Reading a nanobody interface with a DUF3630 family protein

The starting design is a 123-residue nanobody that sits against a DUF3630 family protein from Colwelliaceae, using its three binding loops (CDR1 to CDR3) and part of its framework. Nothing here is measured in the laboratory; all structures and effects on binding are computed.

Target sequence: MTIAETLKISTVELVNQTSLQITFVKGWYQEDIPLLTSLVLSLLKDHYLIETIQGADREYTRFKWQGDYFMLNFECYSESCWIENETKANIPLLNLIKQYIETT

Starting nanobody: QVQLVESGGGLVQAGGSLRLSCAASESLSGIFIAGWFRQAPGPEREFVATIRWSSGRTYYRNSVKGRFTISRDNAKNTVYLQMNNMKPEDTAVYYCAAMSSPFFGGPGSFDYWGQGTQVTVSS

The two are predicted to dock like this:
Amino acid sequence: MTIAETLKISTVELVNQTSLQITFVKGWYQEDIPLLTSLVLSLLKDHYLIETIQGADREYTRFKWQGDYFMLNFECYSESCWIENETKANIPLLNLIKQYIETT
Amino acid sequence: QVQLVESGGGLVQAGGSLRLSCAASESLSGIFIAGWFRQAPGPEREFVATIRWSSGRTYYRNSVKGRFTISRDNAKNTVYLQMNNMKPEDTAVYYCAAMSSPFFGGPGSFDYWGQGTQVTVSS
């Protein structure tokens, strides 16, 4: 399955040292979220997927990576996608995630 | 600086319709997303509908799908909310908002806000 051929990451930016914002080349809809999640997490070797939670305005996936816990968030009405650490501390691992995404 | 001014709020009977307008003080051609939020008595503002300015792509809160329609008029720098088959639970202050660039989610992504217009639906 070649999920990445139709959906590609365009930019990744660390904002306020707490949130890693991700944009995609093409606009996306709610039904694309599972594919986009797979795209992003496949770049993070040895991640452990914990759960996917669908809230009123957001859908997010909790995952463990490199000993810490993160959330990958999608929000359709703003076309937003971001990763944040669950503790909301400024964590050097968000920069490492950024580097992993950028080296592909 | 973009200033947003809402109009068209008021009192309507359940099952009725209202049309809100949001006029911008300058061109919205540089805006990423425009939309409507509402706040009933309570702590939080909730999204109602958004429209991507460049393409016209829309997204709606589930409870208003099929009843509300967001649209824009690029030439008039105006965004509209047509509200049909209104229900008492639609009673709220409605806010126009605009998001100037891709940003993180929630109302905090929206840089510009109107002052709000009261909509009241009587049963």
């Amino acid at each position: 399955m070649t999920i990445a051929e139709t959906l590609k990451i365009s930019t990744v930016e660390l904002v306020n040292q707490t949130s890693l914002q991700i944009t995609f080349v093409k606009g996306w809809y709610q039904e694309d979220i599972p594919l986009l999640t797979s795209l992003v997490l496949s770049l993070l070797k040895d991640h452990y997927l914990i759960e996917t939670i669908q809230g009123a305005d957001r859908e997010y996936t909790r995952f463990k990576w490199q000993g810490d816990y993160f959330m990958l968030n999608f929000e359709c009405y703003s076309e937003s996608c971001w990763i944040e650490n669950e503790t909301k501390a400024n964590i050097p691992l968000l920069n490492l995630i950024k580097q992993y995404i950028e080296t592909t | 600086q973009v200033q947003l001014v809402e109009s068209g709020g008021g009192l309507v009977q359940a099952g009725g319709s209202l049309r809100l307008s949001c006029a911008a003080s300058e061109s919205l051609s540089g805006i990423f997303i425009a939309g409507w939020f509402r706040q009933a008595p309570g702590p939080e503002r909730e999204f109602v509908a958004t429209i991507r300015w460049s393409s016209g792509r829309t997204y709606y809160r589930n409870s208003v799908k099929g009843r509300f329609t967001i649209s824009r008029d690029n030439a008039k720098n105006t965004v509209y909310l047509q509200m049909n088959n209104m229900k008492p639970e639609d009673t709220a202050v409605y806010y126009c908002a605009a998001m100037s660039s891709p940003f993180f989610g929630g109302p905090g992504s929206f840089d510009y806000w109107g002052q709000g217009t009261q909509v009241t639906v009587s049963s």

Numbering is sequential along each chain and follows no antibody scheme. The nanobody gathers around a short helical stretch of the target, C76 to S78. Binder F37, F47, T50, Y59 and F110 surround target Y77, while binder I33 and M99 rest on target S78. Just beyond, target E79 touches binder F32 and I33 and forms salt bridges with binder R52 and R57. Binder R61 pairs with target D57. Each candidate is made from the running best and compared with it.

Under I33V, the interface with the target is predicted to become weaker. Binder I33, in CDR1, lies against target S78 and E79. Valine keeps the branched shape but is a carbon shorter, so it may fill that space less well. The variant cannot be placed with confidence, which leaves its contacts unknown. The change is dropped.

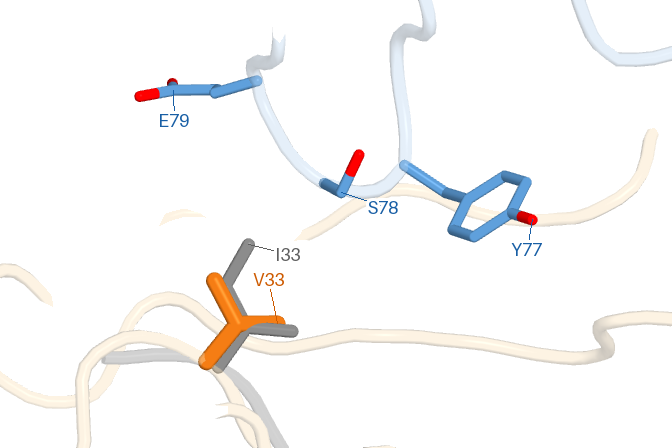
Binder I33V near target Y77, S78 and E79, with the old side chain gray, the new one orange and target residues blue. In every panel, a dashed line is a polar contact in that particular model; the discussion ignores those that don't recur across predictions.

If F103W and F110R are made, the binder is expected to bind much worse. Both lie in CDR3, where F103 only grazes target V15 and Q21 and F110 rests on target Y77. No reliable pose emerges. Putting a charge in place of the ring beside that tyrosine is a plausible cause, but the bulkier tryptophan could also contribute. Neither is kept.

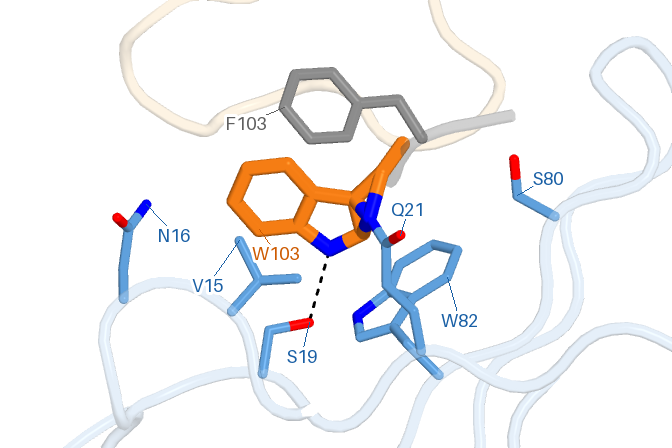
Binder F103W near target V15, N16, Q21 and W82.

For the variant with F104Y and F110E, the predicted strength of binding shrinks sharply. Binder F104, in CDR3, just brushes target V15, and tyrosine adds only a hydroxyl. Glutamate at 110 swaps the ring on target Y77 for an acid that is costly to bury. That seems the likelier problem, though the paired changes and an uncertain pose prevent a firm assignment. Both are discarded.

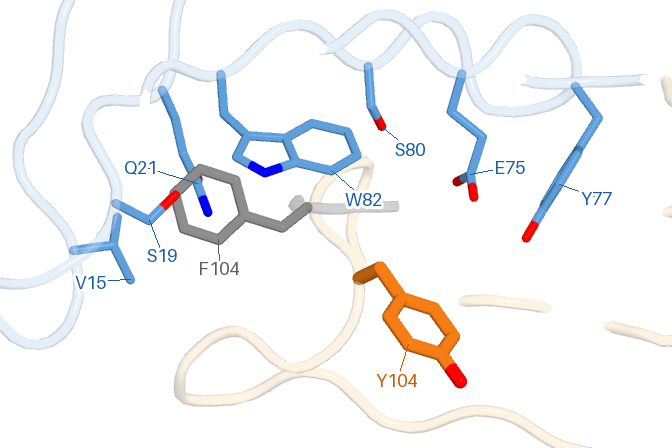
Binder F104Y near target V15, S19, Q21 and W82.

With the running best as the baseline, T50L greatly lowers predicted affinity. Binder T50, in CDR2, both presses against target Y77 and hydrogen-bonds to its backbone. Leucine has no hydroxyl and needs more room, so it probably suits this site poorly, although the variant has no dependable pose to inspect. Threonine stays.

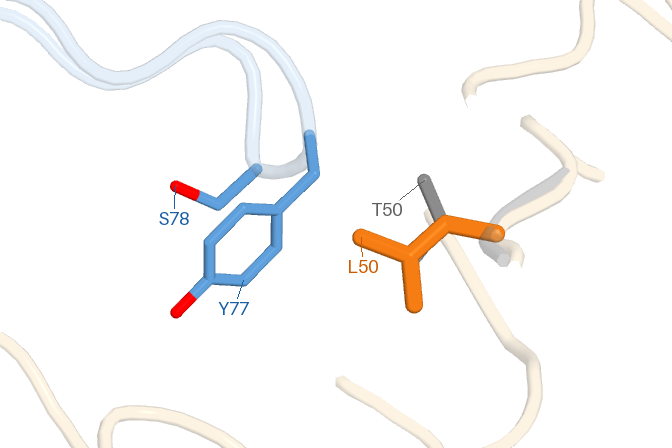
Binder T50L laid onto the earlier design's pose, beside target Y77 and S78.

Modelled binding under F104R is roughly preserved. Arginine, like the phenylalanine before it, makes only glancing contact with target V15. Such different side chains performing alike suggests that the ring at binder position 104 contributes little. With no gain, the change is not adopted.

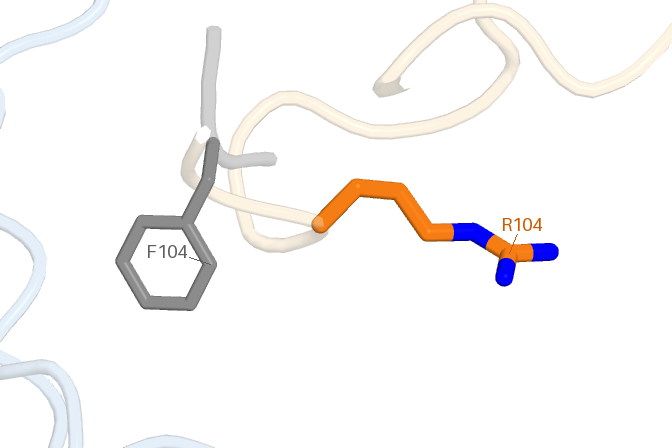
Binder F104R, with the old binder laid onto the new pose and no target residue close enough to draw.

Under R57D and M99Y, the interface is predicted to become far weaker. Binder R57, in CDR2, lies along target W28 and Y29, hydrogen-bonds to the W28 backbone and pairs with target E79. Aspartate would bring a like charge toward that glutamate, while tyrosine at 99 in CDR3 could crowd target S78. The pose is unresolved and either change may be responsible, so both are set aside.

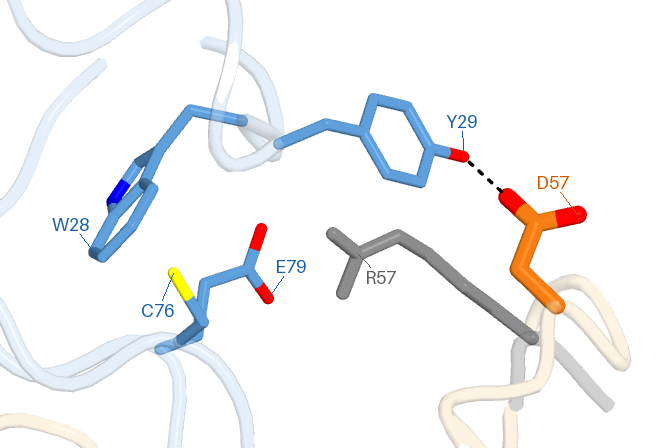
Binder R57D near target W28, Y29, C76 and E79.

If T50G is made, the binder is expected to bind much worse. Glycine removes the side chain that meets target Y77, and the complex can no longer be modelled reliably. Since both a larger and a smaller residue fare badly, binder position 50 appears to need threonine's particular size, its hydroxyl, or both. The running best stands.

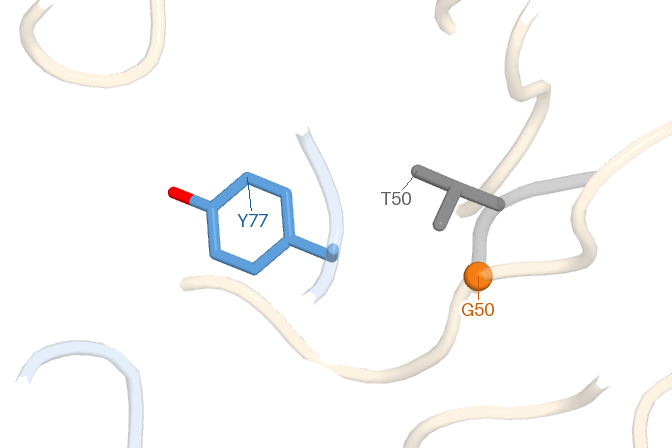
Binder T50G beside target Y77.

For the I33L variant, the computed strength of binding shrinks. Leucine has the same volume as isoleucine but branches farther from the backbone. No trustworthy pose is available, so a poorer fit against target S78 and E79 in this design is only a guess. The change is not taken up here.

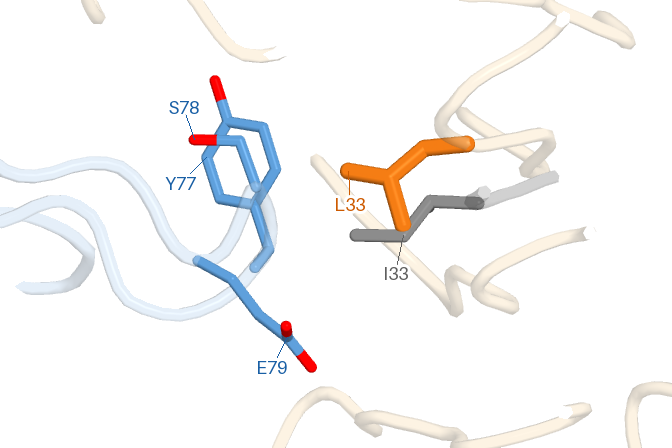
Binder I33L near target Y77, S78 and E79.

Relative to the running best, Y59T lowers predicted affinity. Binder Y59, in CDR2, lays its ring against target C76 and Y77. Threonine is probably too short to cover the same surface, though the variant's placement is uncertain. Tyrosine is retained.

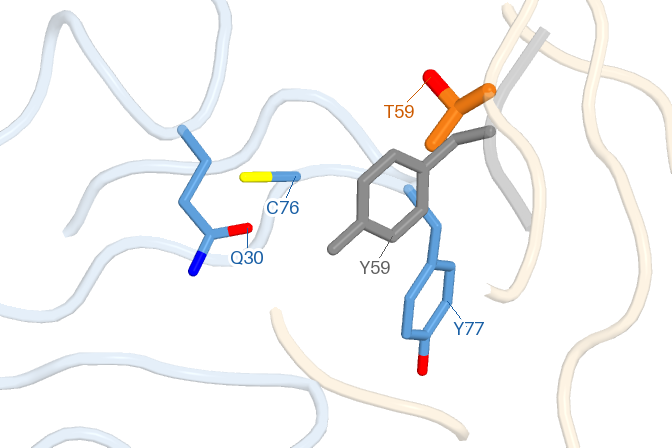
Binder Y59T near target Q30, C76 and Y77.

Predicted binding under R57W is about preserved. Tryptophan gives up the salt bridge to target E79 and the hydrogen bond to the W28 backbone, but spreads over target G27, W28 and Y29 and hydrogen-bonds to Y29. The pose shifts. Binder Y59 gains a hydrogen bond to target D57 as binder R61 loses its salt bridge there, and binder F103 and P107 settle on target Q21 and S19, respectively. Gains and losses seem to cancel, and arginine stays.

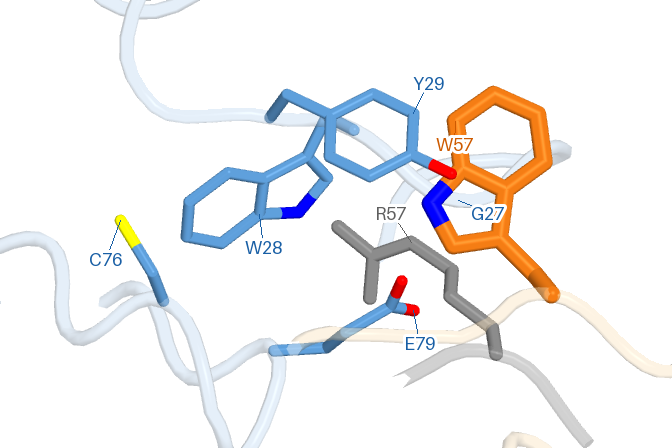
Binder R57W near target G27, W28, Y29 and E79.

Under R57P, the interface is predicted to become neither clearly stronger nor weaker. Proline loses arginine's contacts and only skims target C76 and Y77, with the binder in a different pose. The contacts do not explain the even result, and the altered pose makes it a poor test of what arginine does in the original one. Proline is not carried forward.

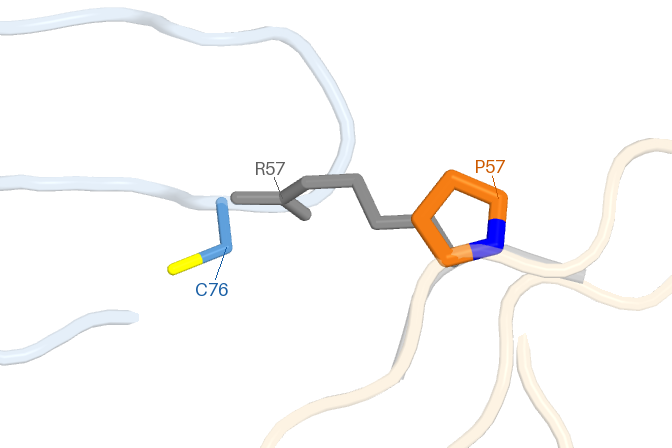
Binder R57P near target C76, with the old binder laid onto the new pose.

If F32R and T50K are made, the binder is expected to bind worse. Binder F32, in CDR1, rests on target E79, so arginine might seem a natural partner for that acid. Lysine at 50, however, puts a long, charged chain where threonine fits against target Y77. Without a credible pose or separate tests, the two effects cannot be untangled. Both changes are dropped.

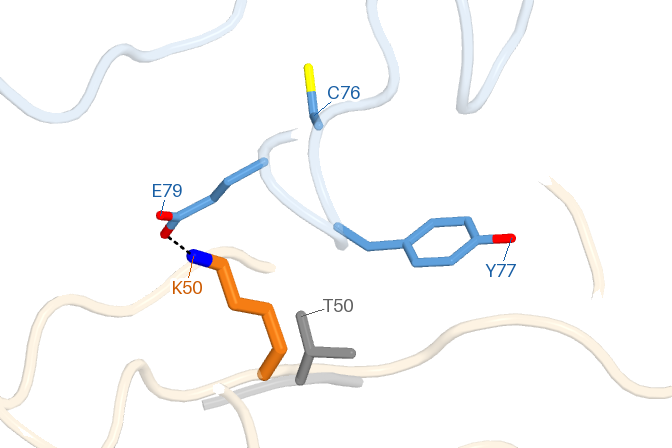
Binder T50K near target C76, Y77 and E79.

For the variant with T50V, S109A and F110Y, the modelled strength of binding shrinks. Valine mimics threonine's shape without its hydroxyl, alanine trims a CDR3 serine that scarcely reaches target S80, and tyrosine adds a hydroxyl to the ring on target Y77. The result fits a role for the hydrogen bond from binder T50, but three changes and a doubtful pose cannot establish it. None is kept.

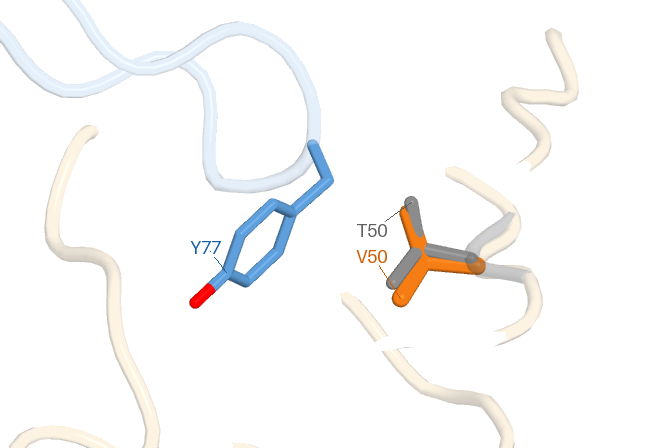
Binder T50V laid onto the earlier design's pose, beside target Y77.

With the running best as the baseline, F104S raises predicted affinity. The serine has no steady contact with the target, whereas phenylalanine brushed target V15. The gains come nearby, as binder F103 now rests firmly on target V15 and Q21 and binder P107 on target S19, although binder R61 loses its salt bridge to target D57. A small residue at 104 may let CDR3 settle against the target's strands in a way that phenylalanine and arginine do not. This candidate becomes the running best.

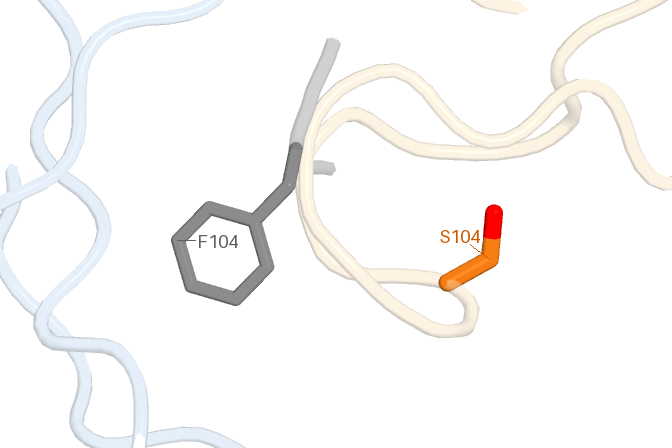
Binder F104S, with the old binder laid onto the new pose and no target residue near enough to show.

Computed binding under T50Y, R57K and F110I is severely impaired. In the running best, binder T50 and F110 flank target Y77, and binder R57 covers target G27 to Y29 with a hydrogen bond to Y29. The changes add bulk at 50, shorten the basic side chain at 57 and remove the ring at 110. No convincing pose results. The harm from other replacements of T50 makes that change a suspect, but none is isolated, and all are rejected.

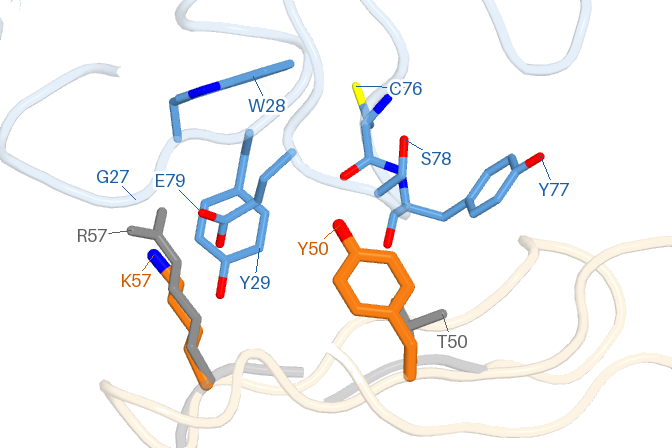
Binder R57K and T50Y laid onto the earlier design's pose, near target W28, Y29, Y77 and E79.

Under I33L, F103V and G105N, the interface is predicted to become stronger. Binder L33 keeps the contact with target S78 but not E79. Binder F103 had spread over target T11, E13, V15, Q21 and T23, while valine rests on E13. Glycine at 105 only skirted the target, but asparagine hydrogen-bonds to target N16 through both backbone and side chain, and the backbone of binder S104 now bonds to target Q21. These polar contacts plausibly outweigh the lost packing, especially as I33L alone was unfavorable earlier, though no single change can claim the gain. All three enter the running best.

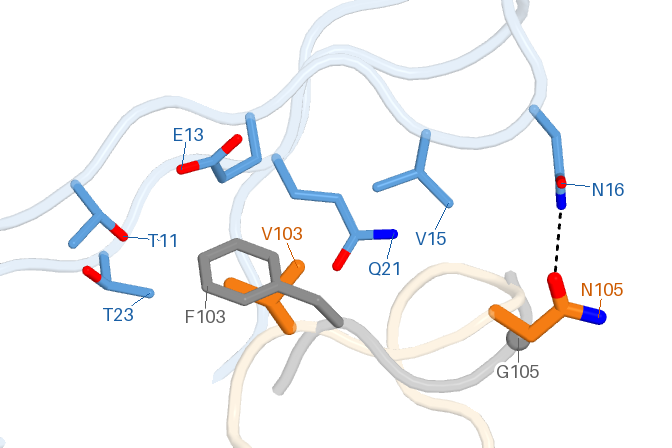
Binder F103V and G105N near target E13, V15, N16 and Q21.

If M99K and G106S are made, the binder is expected to bind better. Lysine rests on target S78 as methionine did, presumably through its similarly long, flexible chain. Serine at 106 in CDR3, like glycine, hardly meets target Q21, and binder P102 loses contact with target T23. These contacts do not account for the improvement. Both changes are carried forward.

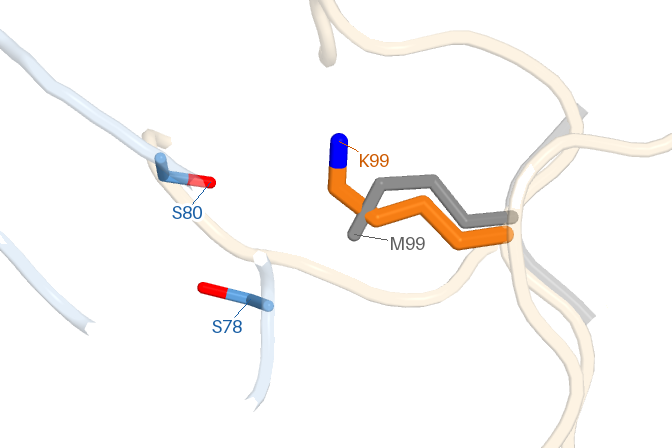
Binder M99K near target S78 and S80.

For the variant with R57P, V103Q and N105L, the predicted strength of binding shrinks sharply. Proline removes the arginine that again engages target W28, Y29 and E79. Glutamine replaces a valine now lying on target E13 and Q21, and leucine cannot make asparagine's side-chain hydrogen bond to target N16. R57P alone was tolerated earlier, which hints at the CDR3 changes, but that was in another design and pose, and this variant cannot be reliably placed. None is adopted.

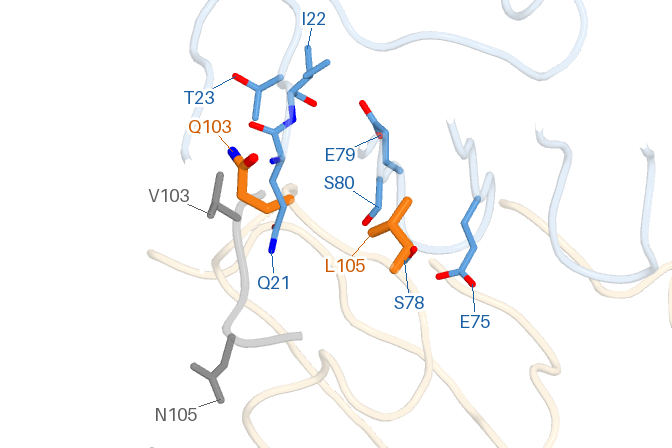
Binder V103Q and N105L laid onto the earlier design's pose, near target Q21, T23 and E79.

The best design overall carries I33L, M99K, F103V, F104S, G105N and G106S. It is predicted to bind far better than the start, and its interface is modelled with confidence.

Final nanobody: QVQLVESGGGLVQAGGSLRLSCAASESLSGIFLAGWFRQAPGPEREFVATIRWSSGRTYYRNSVKGRFTISRDNAKNTVYLQMNNMKPEDTAVYYCAAKSSPVSNSPGSFDYWGQGTQVTVSS

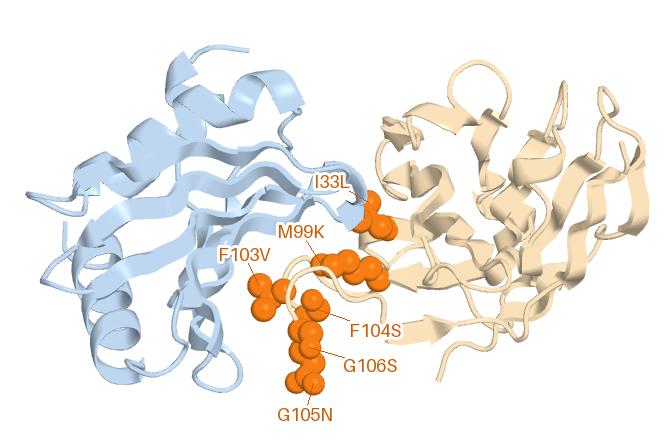
The whole final complex, with the target pale blue, the binder pale orange and side chains that differ from the start as orange spheres.

The predictions favor a binder that encloses target Y77, with threonine at 50 bonding to its backbone and aromatic rings at 37, 47, 59 and 110 around it. The evidence is strongest for T50 and Y59, since F110 was changed only in combinations and F37 and F47 were never varied. Binder F32 and R52, the latter also unvaried, hold target E79, joined by R57, although tryptophan is an equal alternative at 57. Target S78 takes aliphatic packing from positions 33 and 99, with leucine at 33 favored only alongside other changes.

Along the target's strands and the loop at N16, the predictions favor a CDR3 with smaller, mostly polar side chains: serine at 104 and, in combination, valine at 103 and asparagine at 105. In the best design, hydrogen bonds reach target N16, Q21 and, from the backbone of binder G108, S80, while binder P107 rests on target S19 and W82. The predictions argue against replacing T50, shortening the side chain at 33 or 59, or keeping bulk at 104, and less directly against a charge at 110 or an acid at 57.